# Fitting a minibinder to Bartonella filamentous hemagglutinin

The surface of interest on Bartonella filamentous hemagglutinin is an exposed strand edge flanked by helices bearing aromatic and charged side chains. A 64-residue minibinder covers it, pairing its third strand with that edge and laying its second helix alongside. Nothing here has been measured: every structure and outcome is a computed prediction.

Target sequence: MSNSTKKFQDFLSRYGNEGAIVSMHSRGSLTGGNGLRDLKNRGIHGIGEKTDIYLYGPADSSLSIANAFYYVSYGKKDHVYLQNHVFDPIGIGIGHNLPTAYKVPLKFPYVLFPQVIPMIEQGRALRGHNPSTTHKCYGDASGACTRRYGTHHNAIIYAPHAILDNLCLGYLWRKK

Starting binder: EIFDYIYGSTNIVVTDDDGNVLKVFRGDDDDDDDFYDFIDEYLRNHSRIHIYITDDDDFDDFFR

Predicted starting complex, target first:
């Protein structure tokens, strides 16, 4: 387990009930997810009860993270937030997360009239569609990112076990 | 390789409510005492704390 994973677990244990906002991007979500799953597997709960988790192009499953967080928070936190662009190879391909943002830079000049567009503009357009560039345009992204990929809104990702608890009126482990 | 990318170290970045970077705790740094001392001091004057867990090469771009 990495040093950052242990620091995150210790942070959450010490401060997660006081008020924390934890944002996880790319491989940071794997760090956070591994930390939460380790705590869950060790039977540790009652922490992170005043923490909100935000995921941006996560290299890990938002559903798995939400589920572990639900357990660790003793049911007090039943969701995480997600921003994941449809062209983000990390969030889609590695993390297997559903897309939450679909804006693609305009390709009209390049699709319909490729012979008229200078080679420099085609190169710039391809660089603008670079999966790495998409992967870095979350949160309070610059005006250029917002113009190119749109304003991202946080999607709410509910823990599967929280959904089951609601259907069963909370008969599972966190009842009362 | 992709495994090295997935399992490489990450940083914990502490910011204020406006997104300004206050402190960076690098994943290859073993100084745990400095990490907790900073957060304890910050929370004496603030009601909540923001942290970001992210890769080394991306955090400046992400927090604009």
């Amino acid at each position: 387990m990495s040093n950052s994973t242990k620091k995150f677990q210790d942070f959450l244990s010490r401060y997660g009930n006081e008020g924390a906002i934890v944002s996880m991007h790319s491989r940071g979500s794997l760090t956070g997810g591994n930390g939460l799953r380790d705590l869950k597997n060790r039977g540790i709960h009652g922490i992170g009860e005043k923490t909100d988790i935000y995921l941006y192009g996560p290299a890990d499953s938002s559903l798995s993270i939400a589920n572990a967080f639900y357990y660790v928070s003793y049911g007090k936190k039943d969701h995480v937030y997600l921003q994941n662009h449809v062209f983000d190879p990390i969030g889609i391909g590695i993390g297997h997360n559903l897309p939450t943002a679909y804006k693609v830079p305009l390709k009209f000049p390049y699709v319909l009239f490729p012979q008229v567009i200078p080679m420099i503009e085609q190169g710039r357009a391809l660089r603008g569609h670079n999966p790495s560039t998409t992967h870095k345009c979350y949160g309070d992204a610059s005006g250029a990112c917002t113009r190119r990929y749109g304003t991202h809104h946080n999607a709410i990702i509910y823990a599967p076990h929280a959904i089951l608890d609601n259907l069963c009126l909370g008969y599972l482990w966190r009842k009362k | 390789e992709i495994f090295d990318y997935i399992y490489g170290s990450t940083n914990i970045v502490v910011t204020d409510d406006d997104g300004n970077v206050l402190k960076v705790f690098r994943g290859d740094d073993d100084d745990d005492d400095d990490f907790y001392d900073f957060i304890d001091e910050y929370l004496r004057n603030h009601s909540r704390i923001h942290i970001y867990i992210t890769d080394d090469d991306d955090f400046d771009d992400f927090f604009r």

Mutations are always in the binder. Each variant is made from, and judged against, the best design so far, called the incumbent.

## Variant 1

What does I6->L + D30->P + D55->S do to affinity for the target?

Prediction: It raises affinity, and this variant becomes the incumbent.

Binder position 6, in the first helix, leaves target L30 for I90 and I94, while binder I2 gains target I90 and H135. S55 gives up a hydrogen bond to target S26 and a salt bridge to R27; position 30 remains peripheral. The new hydrophobic packing may outweigh the polar losses.

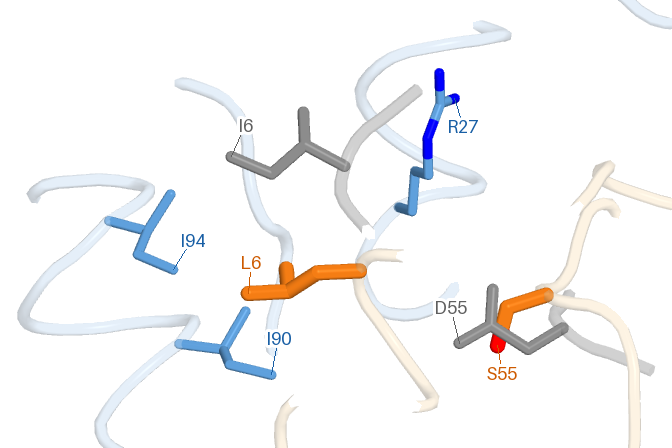
I6->L and D55->S near target R27, I90 and I94, with old side chains gray, new ones orange and target residues blue. In every panel, a dashed line is a polar contact in that particular model; the text follows the consensus of the predictions, so the two can differ.

## Variant 2

Does N11->H + D40->F + S47->L + I49->W gain or lose affinity relative to the incumbent?

Prediction: It loses a great deal.

F40 cannot make the aspartate's hydrogen bond to target Y15. On the pairing strand, W49 still meets target F11 and A20 but loses its backbone bond to G19, suggesting that its bulk disturbs the pairing.

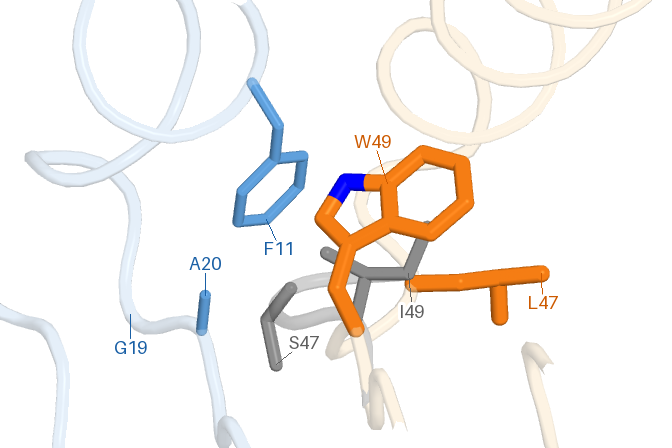
I49->W and S47->L beside target F11, G19 and A20.

## Variant 3

What happens to affinity when F35->I + I51->V + R64->W is introduced?

Prediction: Affinity falls.

In the second helix, I35 loses the phenylalanine's hold on target K7 and F11. On the pairing strand, V51 keeps target F11 but no longer reaches V22, and the binder shifts. The smaller side chains probably underfill the interface.

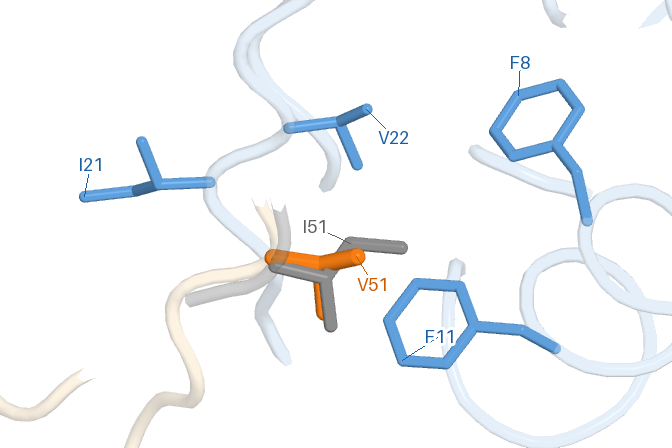
I51->V with target F8, F11, I21 and V22.

## Variant 4

Would F35->T + I39->W + I53->Y be preferred over the incumbent?

Prediction: No, the incumbent is expected to bind far better.

Binder positions 35, 39 and 49 all lose contact with target F11. Y53 gains a hydrogen bond to the backbone of target F8 but loses T31. That bond seems poor compensation for uncovering a hydrophobic ring.

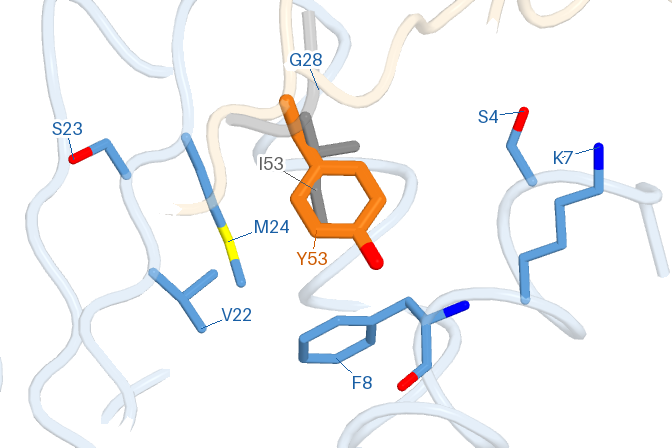
I53->Y among target F8, V22, M24 and G28.

## Variant 5

True or false: E1->D + I49->V + I53->L + F62->Q changes binding very little?

Prediction: True, and the incumbent stays.

V49 and L53 lose target A20 and T31 respectively, but retain their other packing and the strand pairing. In the third helix, Q62 gives up the ring's contacts with target Y56, K136 and Y138 and only grazes H25, so that patch appears dispensable here.

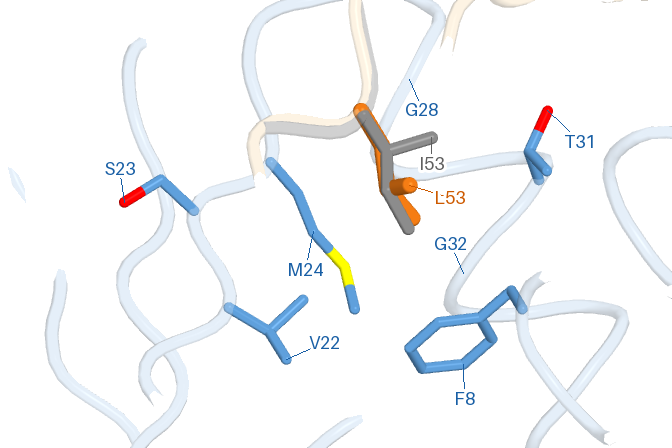
I53->L among target F8, V22, M24, G28 and T31.

## Variant 6

Is Y5->A + I49->K + Y52->F beneficial, detrimental or neutral?

Prediction: Strongly detrimental.

A5 loses the tyrosine's packing against target H25, H135 and K136, making a backbone hydrogen bond to R27 instead. K49 trades target A20 for a salt bridge with E18, while F52 keeps target S23. The lost ring, or a charge beside target F11, could be responsible.

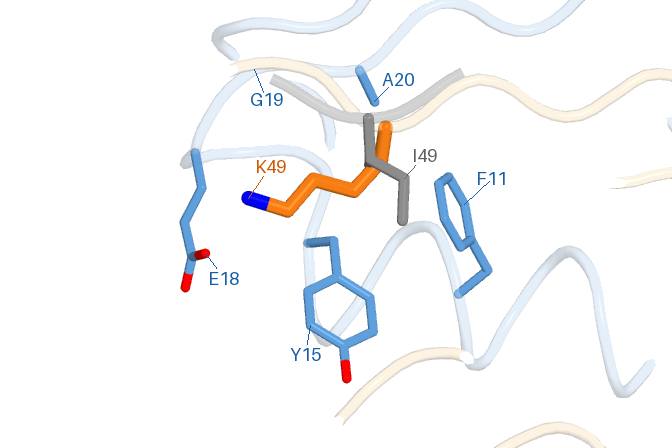
I49->K near target F11, Y15, E18 and A20.

## Variant 7

What does L6->M + F35->E + I39->L + S47->M do to affinity?

Prediction: It lowers affinity sharply.

M6 leaves target I90 and I94, and E35 leaves target K7 and F11, whereas L39 retains its partners. Other binder residues close in on target F11, but apparently cannot make up for a carboxylate replacing an aromatic ring.

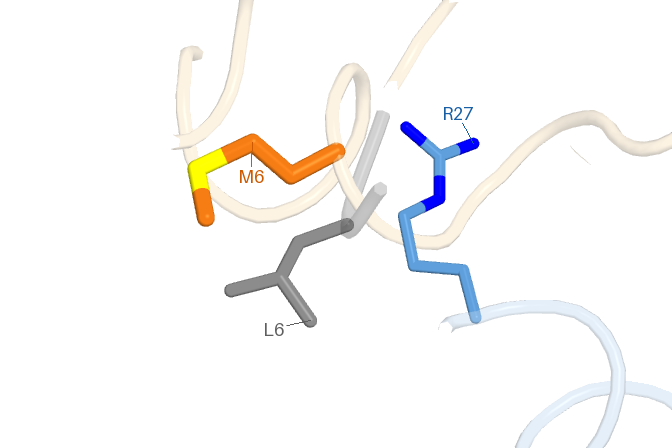
L6->M with target R27, the old binder laid onto the new pose.

## Variant 8

Does T10->I + L43->I + I49->E gain or lose affinity?

Prediction: It loses heavily.

The binder can no longer be placed reliably, so new contacts offer no explanation. In the incumbent, T10 hydrogen-bonds to target T31, L43 rests against target Y15, and I49 meets target F11 and A20. A charge in that last, hydrophobic site is a plausible cause.

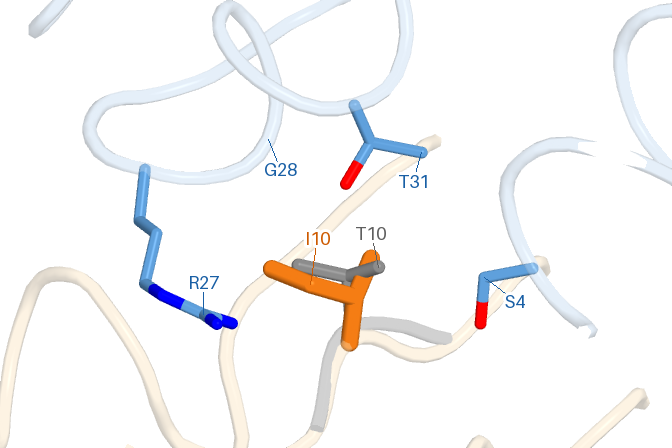
T10->I with target S4, R27, G28 and T31.

## Variant 9

What happens to affinity with T10->S + P30->T + T54->S?

Prediction: Affinity falls.

S10 keeps its bonds to target S4 and T31, and swaps packing against R27 for a hydrogen bond. Positions 30 and 54 remain marginal. The binder shifts and its I2 loses target I90 and H135, but the contacts reveal no clear cause.

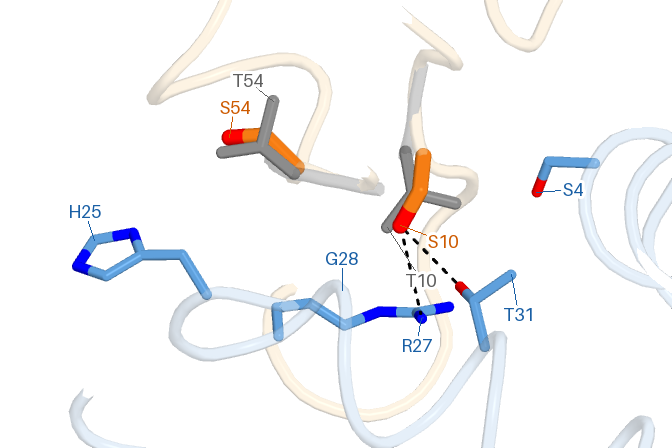
T10->S and T54->S near target S4, H25, R27 and T31.

## Variant 10

Would L6->V + V21->L + P30->D be preferred for engaging the target?

Prediction: No, the incumbent is expected to bind better.

V6 loses target I90 and I94 and merely brushes R27. Positions 21 and 30 have little or no target contact before or after, so valine's shorter reach is the likeliest explanation.

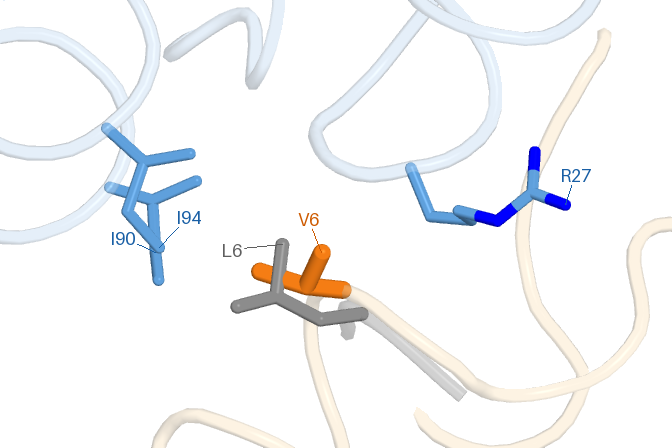
L6->V with target R27, I90 and I94, the old binder laid onto the new pose.

## Variant 11

True or false: L6->V + I49->L + T54->D makes little difference to binding?

Prediction: False; binding deteriorates greatly.

V6 again loses target I90 and I94, L49 loses target A20, and the binder shifts as D54 gains a hydrogen bond to target H25. Valine at 49 also loses A20 in a neutral variant, so leucine's different branching may matter more than that contact.

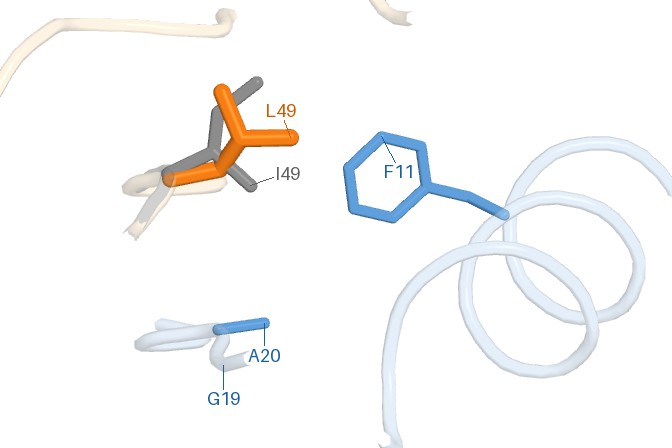
I49->L beside target F11, G19 and A20.

## Variant 12

Which label fits N11->I + I51->E + F62->V: beneficial, detrimental or neutral?

Prediction: Highly detrimental.

E51 keeps its backbone bonds but loses target V22, V62 sheds the ring's packing, and the binder shifts. Since variant 5 tolerates losing that ring, suspicion falls on the carboxylate against target F11.

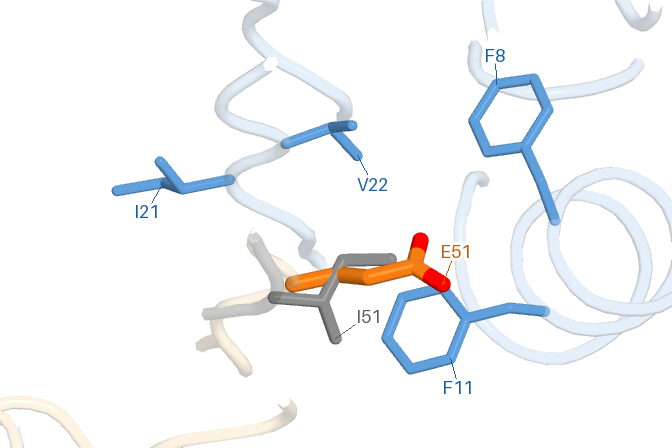
I51->E with target F8, F11, I21 and V22.

## Variant 13

What does Y36->W + I49->Y + H50->I + I53->F do to affinity?

Prediction: It lowers affinity greatly.

Along the pairing strand, Y49 loses the backbone bond to target G19, I50 the hydrogen bond to target S23, and F53 the contacts with target M24 and T31. W36 reaches target F11 as binder F35 loses it. The added rings probably crowd the interface.

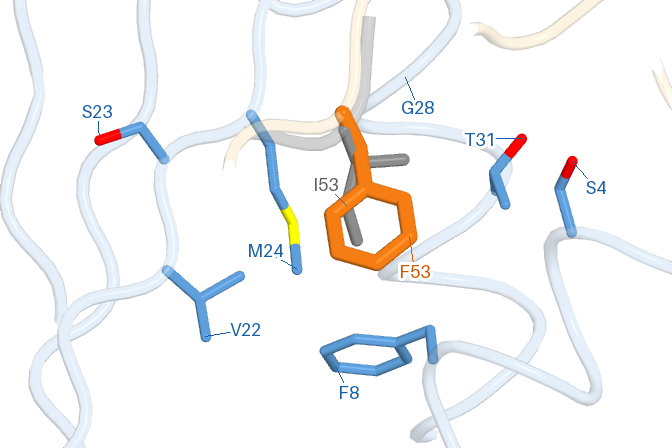
I53->F among target F8, V22, M24, G28 and T31.

## Variant 14

Does T10->I + D34->E + Y36->H gain or lose affinity?

Prediction: Neither, so the incumbent stays.

I10 exchanges the hydrogen bond to target T31 for added packing against S4 and G28. H36 hydrogen-bonds to target R14 instead of D10, and position 34 stays out of contact. These trades appear to balance.

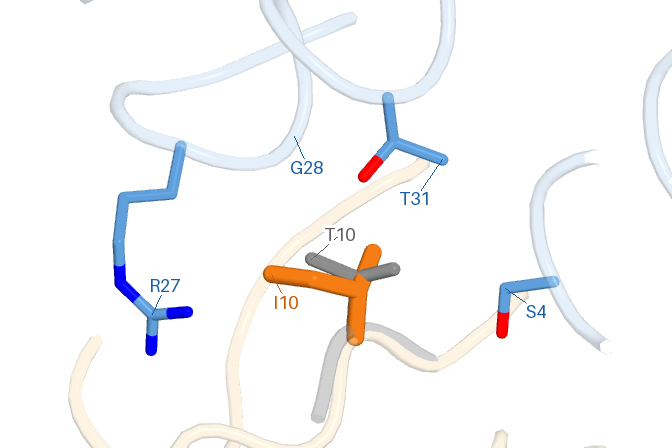
T10->I beside target S4, R27, G28 and T31.

## Variant 15

What happens to affinity with T10->I + I49->V + I53->L + F62->Y?

Prediction: It holds steady, and the incumbent remains.

I10, V49 and L53 repeat their contacts from variants 14 and 5. Y62 loses target Y56 and Y138 but hydrogen-bonds to H25. These modest aliphatic swaps preserve the strand pairing, which may be why they are tolerated.

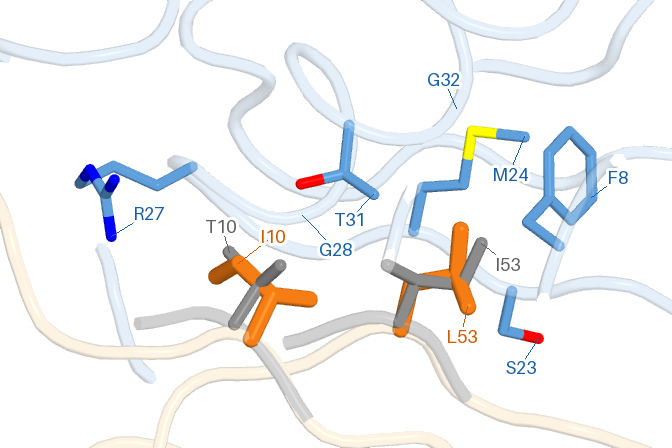
I53->L and T10->I near target F8, M24, R27 and T31.

## Variant 16

Would L6->K + I49->H + D61->Q + F62->Q be preferred over the incumbent?

Prediction: No, the incumbent is expected to bind much better.

The modelled arrangement is too uncertain to interpret. Polar side chains replace those facing target I90 and I94 (position 6) and target F11 and A20 (position 49), plausibly weakening separate hydrophobic anchors at once.

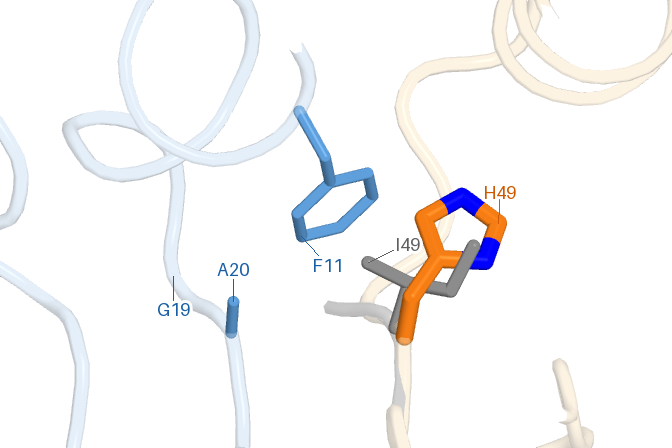
I49->H with target F11, G19 and A20.

## Variant 17

True or false: T10->I + I12->F + Y36->F + F59->Y changes binding very little?

Prediction: False; binding improves, and this variant becomes the incumbent.

In the first strand, F12 adds target S4 to K7 and F8, while I10 gives up its hydrogen bonds and lies against target S4 and R27. F36 loses the hydroxyl's bond to target D10 but gains packing with F11 and Y15. Y59 makes no lasting contact. Binder R26 and G27 add backbone hydrogen bonds to target K7 and S4. Since T10->I also appears in neutral variants, the new phenylalanines are the likelier contributors, though neither is tested alone.

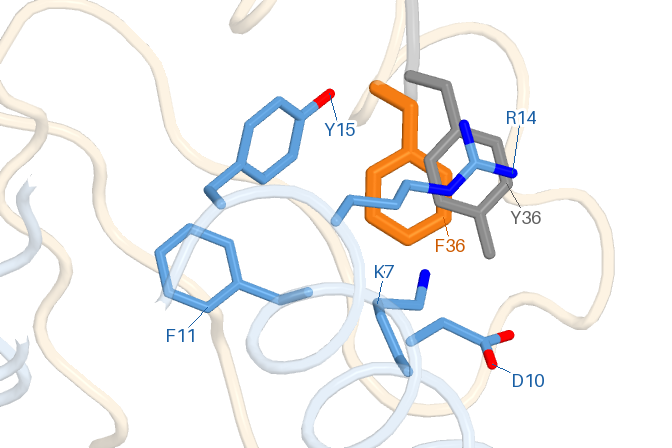
Y36->F beside target D10, F11, R14 and Y15.

## Variant 18

Is D28->Q + F36->W + I51->M + R64->I beneficial, detrimental or neutral?

Prediction: Detrimental.

Q28 loses a loop backbone bond to target N3. W36 keeps its packing but loses the backbone bond to target Y15, and M51 loses target V22. Each loss may contribute; flexible methionine perhaps fits the strand less snugly than isoleucine.

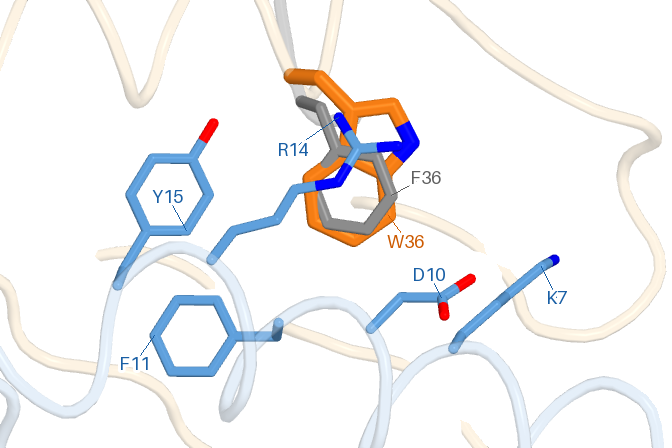
F36->W beside target D10, F11, R14 and Y15.

## What the target asks of a binder

The best design is variant 17, predicted to bind far better than the start. It carries I6->L + T10->I + I12->F + D30->P + Y36->F + D55->S + F59->Y.

Final binder: EIFDYLYGSINFVVTDDDGNVLKVFRGDDPDDDDFFDFIDEYLRNHSRIHIYITSDDDYDDFFR

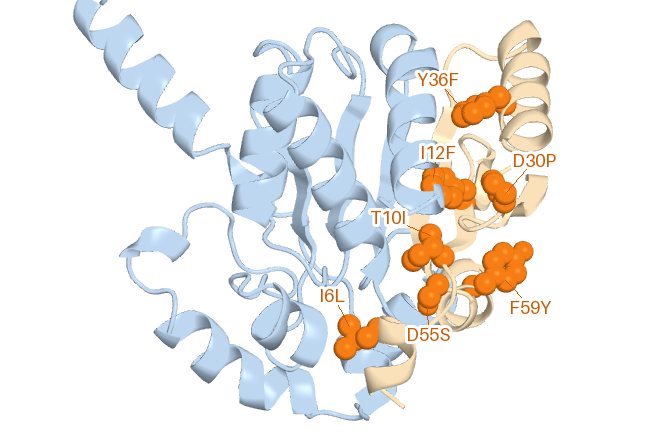
The final complex, with the target pale blue, the binder pale orange and side chains that differ from the start as orange spheres.

Because the mutations come in groups, preferences at single positions are inferences. The predictions favor a binder strand paired with the target's edge from G19 to H25, presenting aliphatic side chains toward F8, F11 and V22: isoleucine or valine at binder position 49, isoleucine at 51, and isoleucine or leucine at 53.

They also favor hydrophobic cover for the target helix bearing F11 and Y15, supplied by binder F12, F35, F36, I39 and L43, with binder D40 hydrogen-bonding to target Y15. Leucine is the favored residue at binder position 6, where it reaches target I90 and I94. Binder positions 10 and 62 are more forgiving.

The predictions disfavor charges at binder positions 6, 35, 49 and 51, aromatic rings at 49 and 53, tryptophan at 36, and smaller side chains at 6, 35 and 51. On this surface they favor well-fitted hydrophobic packing over an extra polar bond gained at its expense.